# A minibinder against a Paenibacillaceae N-acetyltransferase

The target was an N-acetyltransferase from Paenibacillaceae.

Target sequence: MNGNGNEDEVRSGSGSADDIVAEKQGNGYVLKGPEGQAGEITYRPADAATWILDHTYVDPRYRGGNLAKRLLNLVVGEARAKGIKIIPACSYALAQFRRNAEYADVWKQ

Starting binder: QRVSVQDLIDLINELLHDYLDGEKSAREFERFYERNASGSEESKRRAVRDFLEILRERARSGRYSDAALEEIEKILRLADQ

Here is the predicted structure of the unmutated complex.
Amino acid sequence: MNGNGNEDEVRSGSGSADDIVAEKQGNGYVLKGPEGQAGEITYRPADAATWILDHTYVDPRYRGGNLAKRLLNLVVGEARAKGIKIIPACSYALAQFRRNAEYADVWKQ
Amino acid sequence: QRVSVQDLIDLINELLHDYLDGEKSAREFERFYERNASGSEESKRRAVRDFLEILRERARSGRYSDAALEEIEKILRLADQ
């Protein structure tokens, strides 16, 4: 008896963004794909109103798929909901904050 | 009008995370830039361009995907303006 049919459906979706699910994990997020973890992002508190975003990674099998931006947007969305500002301490986040005015509201300069 | 050195650095770091080894490649770029860029804007621009040429040669040798090669060449065209 197949109690979790959703797991079989996930395996049939090989490599697309629709097969990748986000999970909150500690101070950060992971993306999980059919063959394991697709990426991760982490932050650490600097103080009660500020996070330091210090790590962003995308697995080679999923590169070119905008997953780094998807991870960044998860952290930004959480920060907005909590009234938190972000110090972009990894080079990806810093580049994104510089190039995209949409992040200006959360950028701790 | 020329894309600034800072714009090129930001584009490179996005390329490294979207198409290459992310943090590992970014540390390599940072070390290369620190060793090769002096205080002049011309030296900084040359360092950025030289790193992109290294990436292009790696991509042409088959080390990176065709999509990565296309992105590297796009940024090189901006650096060459």

Every structure and binding outcome below came from computation, not from measurement.

## Helix 1 and the turn into helix 2

The first mutant combined Y19→P and A26→P. The binder's Y19 had rested against the target's G64, and A26 had grazed the target's S91. With both swaps in place, the binder was predicted to fall far short of the working design, at this point the starting sequence. It could not be reliably placed on the target. Proline lacks a backbone NH and may have disrupted either helix.

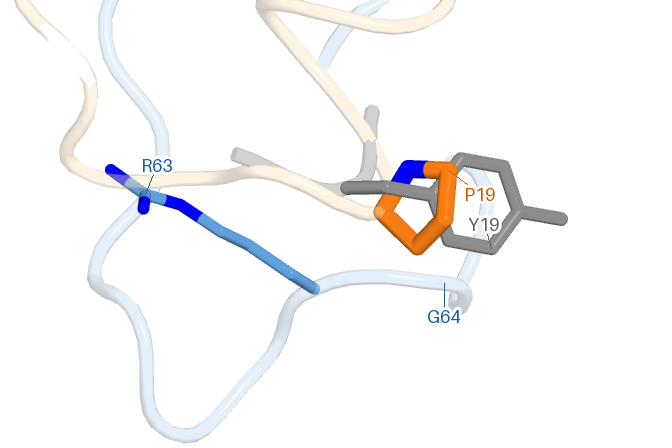
Y19→P overlaid on the earlier pose near target R63 and G64, with the old side chain gray, the new one orange and target residues blue. Dashes in these pictures mark polar contacts in a single prediction; only those that persist from model to model count as bonds in the text.

Next came Q6→E and L20→F. Q6 had leaned on the target's R98, and the L20 backbone had hydrogen-bonded to the target's R63. Against the working design, this mutant was predicted to bind far more weakly. No dependable pose emerged, and the old contacts offered no explanation, since glutamate might have been expected to suit an arginine neighbor.

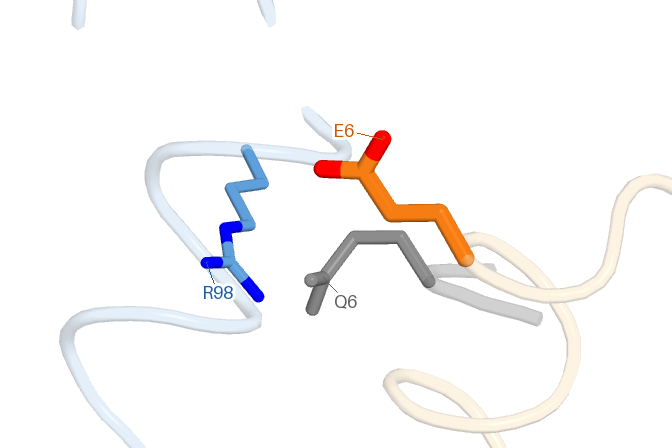
Q6→E beside target R98.

E14→L was paired with E23→V. E14 had touched the target's Y92 and A95, hydrogen-bonded to Q96 and formed a salt bridge with R99. E23 had hydrogen-bonded to the target's H55 and the backbone of T56. Grafting on these swaps greatly loosened the modelled grip and left the pose uncertain. Hydrocarbon side chains could supply none of those polar bonds, a likely cause.

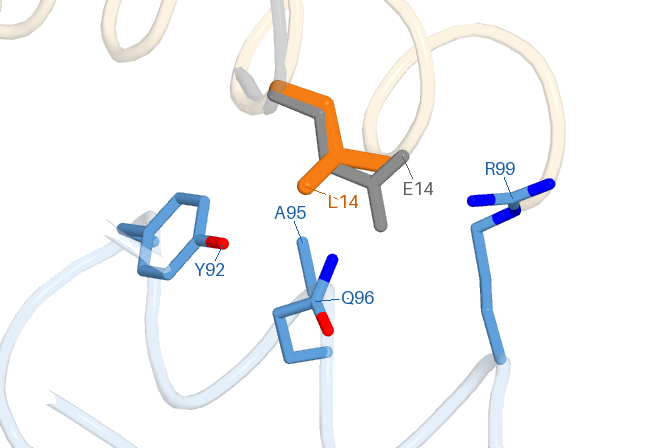
E14→L overlaid on the earlier pose near target Y92, A95, Q96 and R99.

E14→W and L20→M changed the glutamate bonded to the target's Q96 and R99 and the leucine beside its R63. When the binder carried them, its predicted affinity fell steeply, with no trustworthy pose. Tryptophan removed the charge and added bulk, either of which could have hurt, though M20 may have contributed.

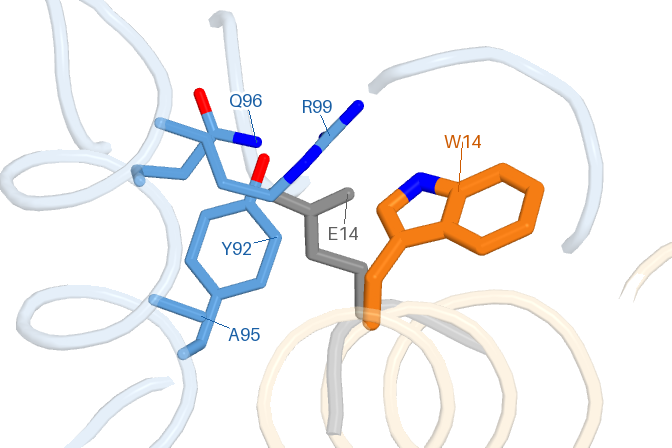
E14→W overlaid on the earlier pose near target Y92, A95, Q96 and R99.

H17→M came with D18→L. H17 had lain against the target's Y92, and D18 had shared a backbone-to-backbone hydrogen bond with the target's G64. Once the binder took on these swaps, its computed engagement was severely impaired, and its position was unresolved. Losing the ring at 17 or the short polar side chain at 18 might have been responsible.

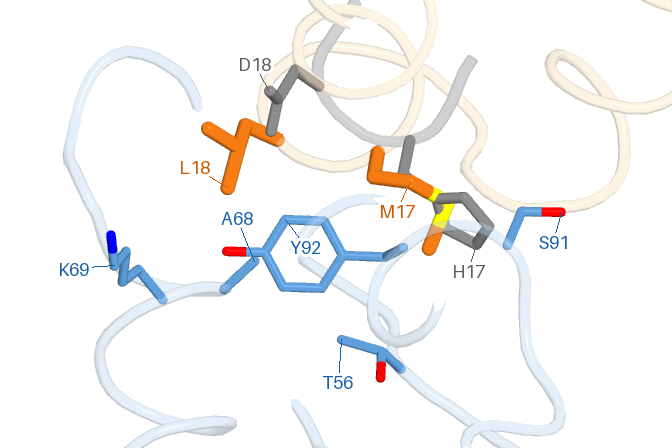
H17→M and D18→L near target T56, A68, S91 and Y92.

E14→D and Y19→F altered the partner of the target's Q96 and R99 and the ring over its G64. With these in place, the binder appeared in the model to underperform the working design by a wide margin, without a settled pose. Aspartate kept the charge but may have been too short to reach, and the missing tyrosine hydroxyl could also have mattered.

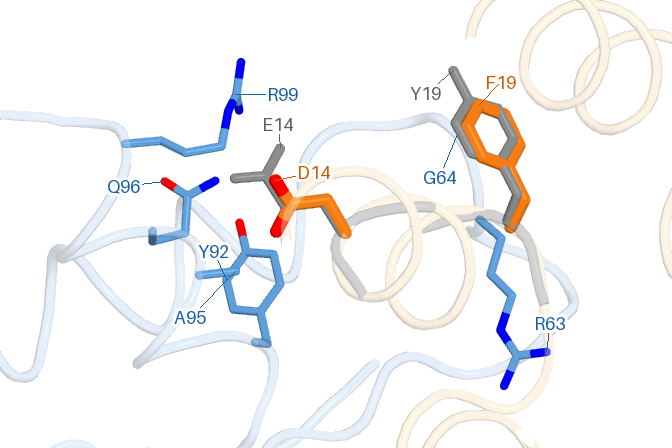
E14→D and Y19→F overlaid on the earlier pose near target G64, Q96 and R99.

D18→Y and L20→R replaced residues whose backbones had bonded to the target's G64 and R63, respectively. This mutant was predicted to be a much weaker binder than the working design. Its placement was unreliable. Tyrosine may have crowded the target's loop, and arginine brought a positive charge near the target's R63.

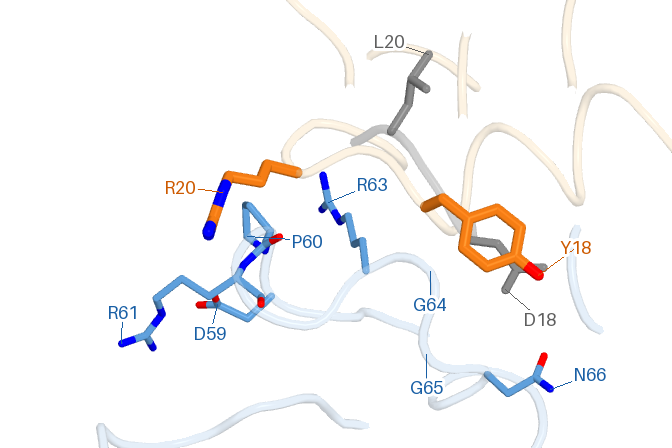
D18→Y and L20→R overlaid on the earlier pose near target R63, G64, G65 and N66.

L20→M and D21→S both fell opposite the target's R63, which had bonded to the L20 backbone and formed a salt bridge with D21. Adding them sharply weakened the predicted hold and gave no credible pose. Serine could not keep the salt bridge, a plausible cost that could not be separated from the effect of M20.

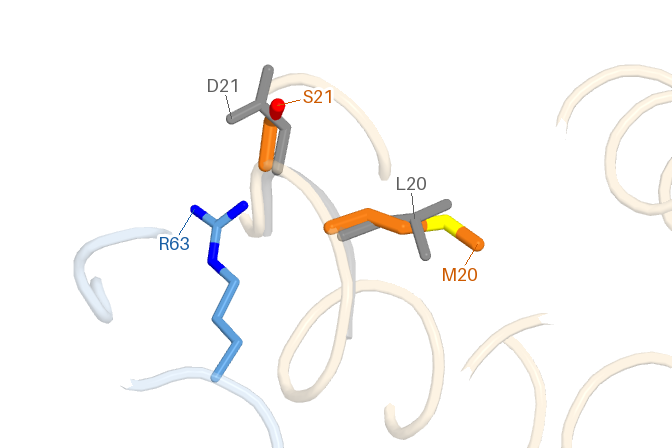
L20→M and D21→S overlaid on the earlier pose near target R63.

## Around the target's S91 and Y92

I9→K accompanied N13→H. I9 had made no lasting target contact, while N13 had sat against the target's S91. When the binder carried this pair, its predicted affinity rose greatly, and the mutant became the working design. H13 kept the S91 contact and added a hydrogen bond to it, while E14 lost touch with the target's A95. The new bond was a plausible source of the gain, but K9, still clear of the target, could have helped indirectly.

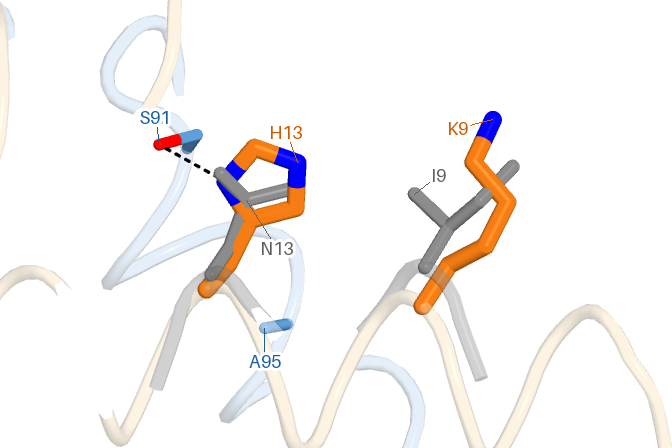
N13→H and I9→K with target S91 and A95.

D21→Q was combined with A26→Q. In the new working design, D21 only brushed the target's R63, and A26 its S91. With these swaps, engagement was expected to be badly impaired, and no clear pose was found. Such light contacts explained little, though lost charge at 21 or crowding at 26 was possible.

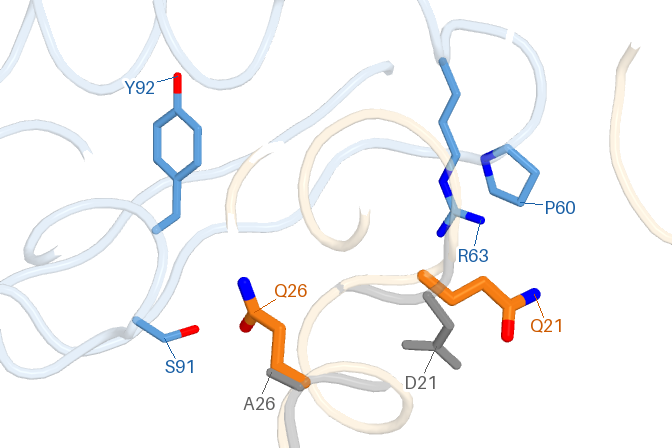
D21→Q and A26→Q overlaid on the earlier pose near target R63 and S91.

H17→F arrived with Y19→E. H17 had been touching the target's S91 and Y92, and Y19 its G64. With both in place, the binder was predicted to lag far behind the working design. It had no reliable pose. Glutamate may have been a poor substitute for a flat ring against glycine, but this pair alone could not show which swap was responsible.

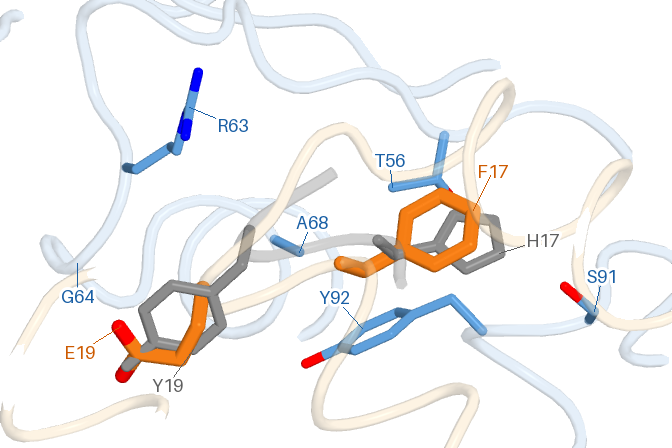
H17→F and Y19→E near target T56, G64, S91 and Y92.

E14→Y and D18→E changed the residue contacting the target's Y92, Q96 and R99 and the one bonded to its G64. Compared with the working design, the mutant's modelled binding was far weaker, and its pose was in doubt. Tyrosine gave up the salt bridge, and even a slightly longer acid at 18 may have fitted poorly.

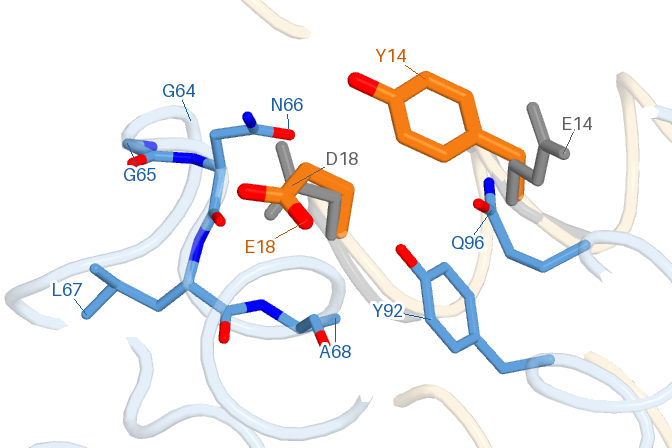
E14→Y and D18→E overlaid on the earlier pose near target G64, N66, Y92 and Q96.

H13→E and E14→L replaced the hydrogen-bonding partner of the target's S91 and the glutamate linked to its Q96 and R99. Grafting them onto the working design greatly loosened its computed grip. E13 still hydrogen-bonded to S91. L14 lay against the target's Y92, A95 and Q96, but the Q96 hydrogen bond and R99 salt bridge were gone. This suggested that nonpolar contact could not replace the polar bonds at 14, although E13's charge might also have hurt.

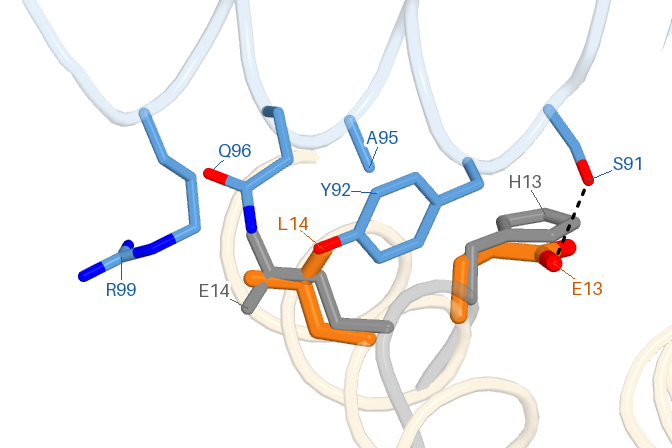
H13→E and E14→L near target S91, Y92, Q96 and R99.

H17→F was then paired with E53→R. H17 had contacted the target's S91 and Y92, whereas E53, in binder helix 3, had no stable target contact. Carrying these swaps, the binder gained greatly in predicted affinity and became the working design. F17 kept Y92 and exchanged S91 for the target's T56 and C90, while R53 stayed off the interface. A nonpolar ring probably filled this patch better, though R53 may have shared the credit. The result also pointed to Y19→E as the likelier liability in the earlier F17 mutant.

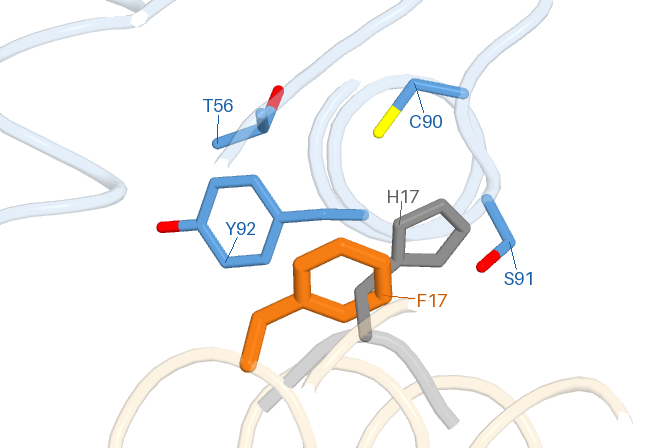
H17→F among target T56, C90, S91 and Y92.

## The interface rim and the supporting helices

D18→M came with D66→I. D18 had held the backbone bond to the target's G64, and the binder's D66, in helix 4, had no regular target contact. On taking these swaps, the binder's predicted engagement was heavily impaired. M18 kept the bond and touched the target's N66, while I66 made no lasting contact. F17 gained the target's A68 but lost C90, and E14 lost Y92. The longer side chain may have nudged helix 1 out of place, or I66 may have affected the fold.

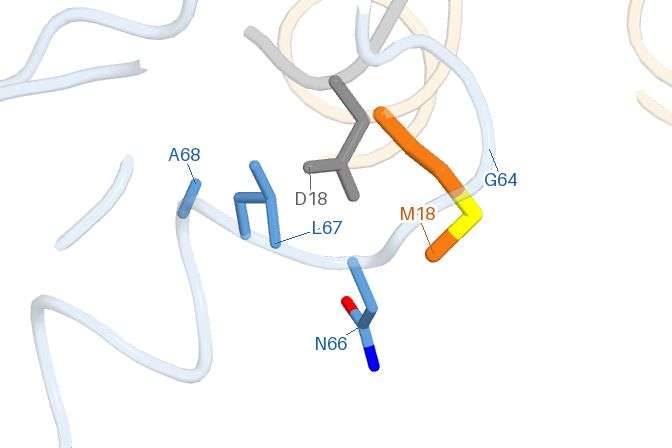
D18→M near target G64, N66, L67 and A68.

E23→M was paired with R63→H in the binder's own chain. E23 had hydrogen-bonded to the target's H55, and the binder's R63 had no persistent target contact. With these in place, the binder appeared far weaker than the working design in the prediction. M23 only skimmed the target's D54 and H55, and H63 stayed clear. The lost hydrogen bond was the most visible explanation, consistent with the earlier V23 mutant.

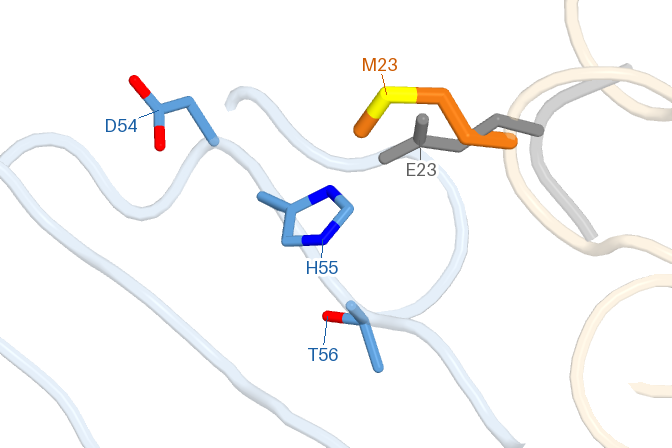
E23→M beside target D54, H55 and T56.

D18→F and Y19→F both changed neighbors of the target's G64, one bonded through its backbone and the other resting on it. Against the working design, this mutant was predicted to bind much less tightly. It could not be positioned with confidence. Bulk at 18 was again suspect, although F19 had also appeared in an earlier weak mutant.

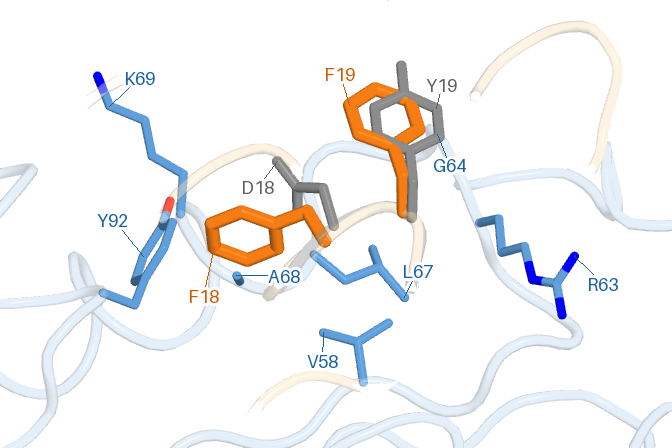
D18→F and Y19→F overlaid on the earlier pose near target R63, G64, L67 and A68.

E41→D and I75→L lay in binder helices 3 and 4, where neither old residue had consistently touched the target. Grafting them on improved the predicted grip, more modestly than the earlier gains, and the mutant became the working design. Neither new residue made a lasting target contact, so the interface did not explain the improvement.

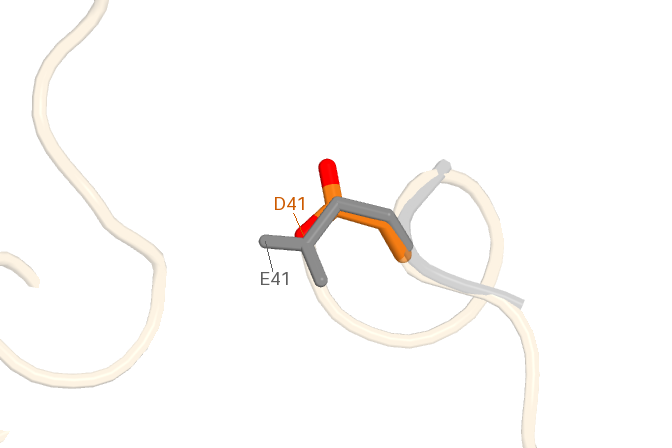
E41→D, with no target residue near enough to draw.

## The end of helix 1

F17→H was combined with L20→M. F17 had nestled against the target's T56, C90 and Y92, and the L20 backbone had bonded to its R63. When the binder carried these swaps, its expected affinity dropped sharply. H17 kept Y92 and hydrogen-bonded to the target's S91, but lost T56 and C90. M20 kept the backbone bond. E23 left the target's H55 and T56 to bond with S91. The rearrangement supported a preference for phenylalanine at 17, with the caveat that every M20 mutant had fared poorly.

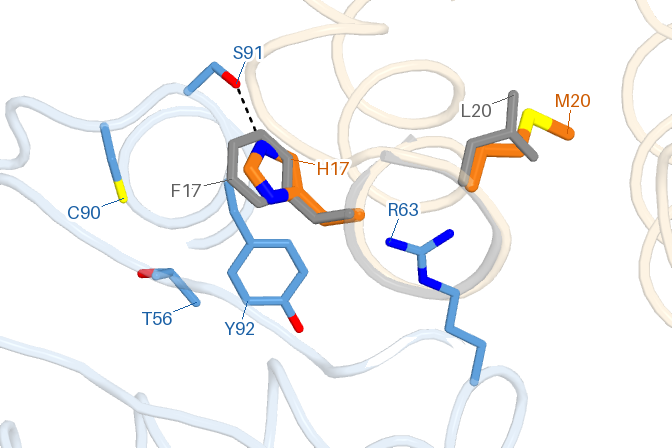
F17→H and L20→M near target T56, R63, C90, S91 and Y92.

## What this target wants from a binder

The best design overall carried I9→K, N13→H, H17→F, E41→D, E53→R and I75→L. It was predicted to bind far better than the start, with a confidently modelled interface.

Final binder: QRVSVQDLKDLIHELLFDYLDGEKSAREFERFYERNASGSDESKRRAVRDFLRILRERARSGRYSDAALEEIEKLLRLADQ

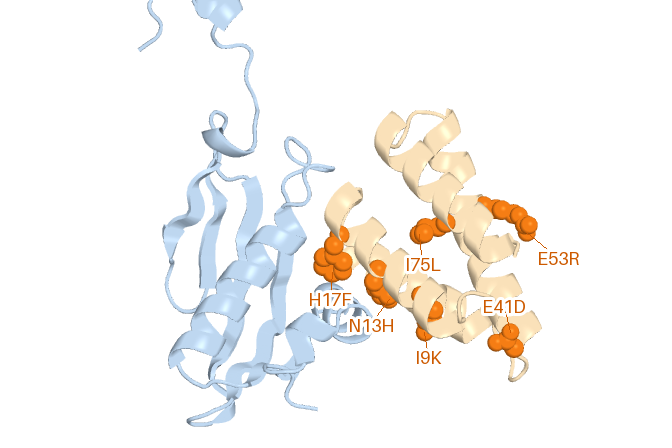
The final complex, with the target pale blue, the binder pale orange and side chains changed from the start as orange spheres.

The predictions favored binder helix 1 lying along the target's S91 to R99 helix, with acids facing its arginines. Binder D10 paired with target R98, and E14 with R99 and Q96, flanked by Q6 against R98 and L11 against R99. They also favored a hydrogen-bonding histidine at 13 for target S91 and a nonpolar ring at 17 for target T56, C90 and Y92.

At the target's R63 to N66 loop, the favored binder residues were a short D18 bonding to the G64 and N66 backbones, Y19 resting on G64, L20 bonding to R63 through its backbone, and an acidic D21 pairing with R63. In helix 2, a glutamate at 23 suited the target's H55 and the T56 backbone.

The predictions argued against shortening or neutralizing E14, enlarging D18, replacing Y19 or L20, removing the acid at 21 or 23, and putting proline in the contacting helices. Because every mutant carried two swaps, these preferences remained inferences, firmest at positions 14, 18 and 20, where varied replacements all accompanied much weaker predicted binding.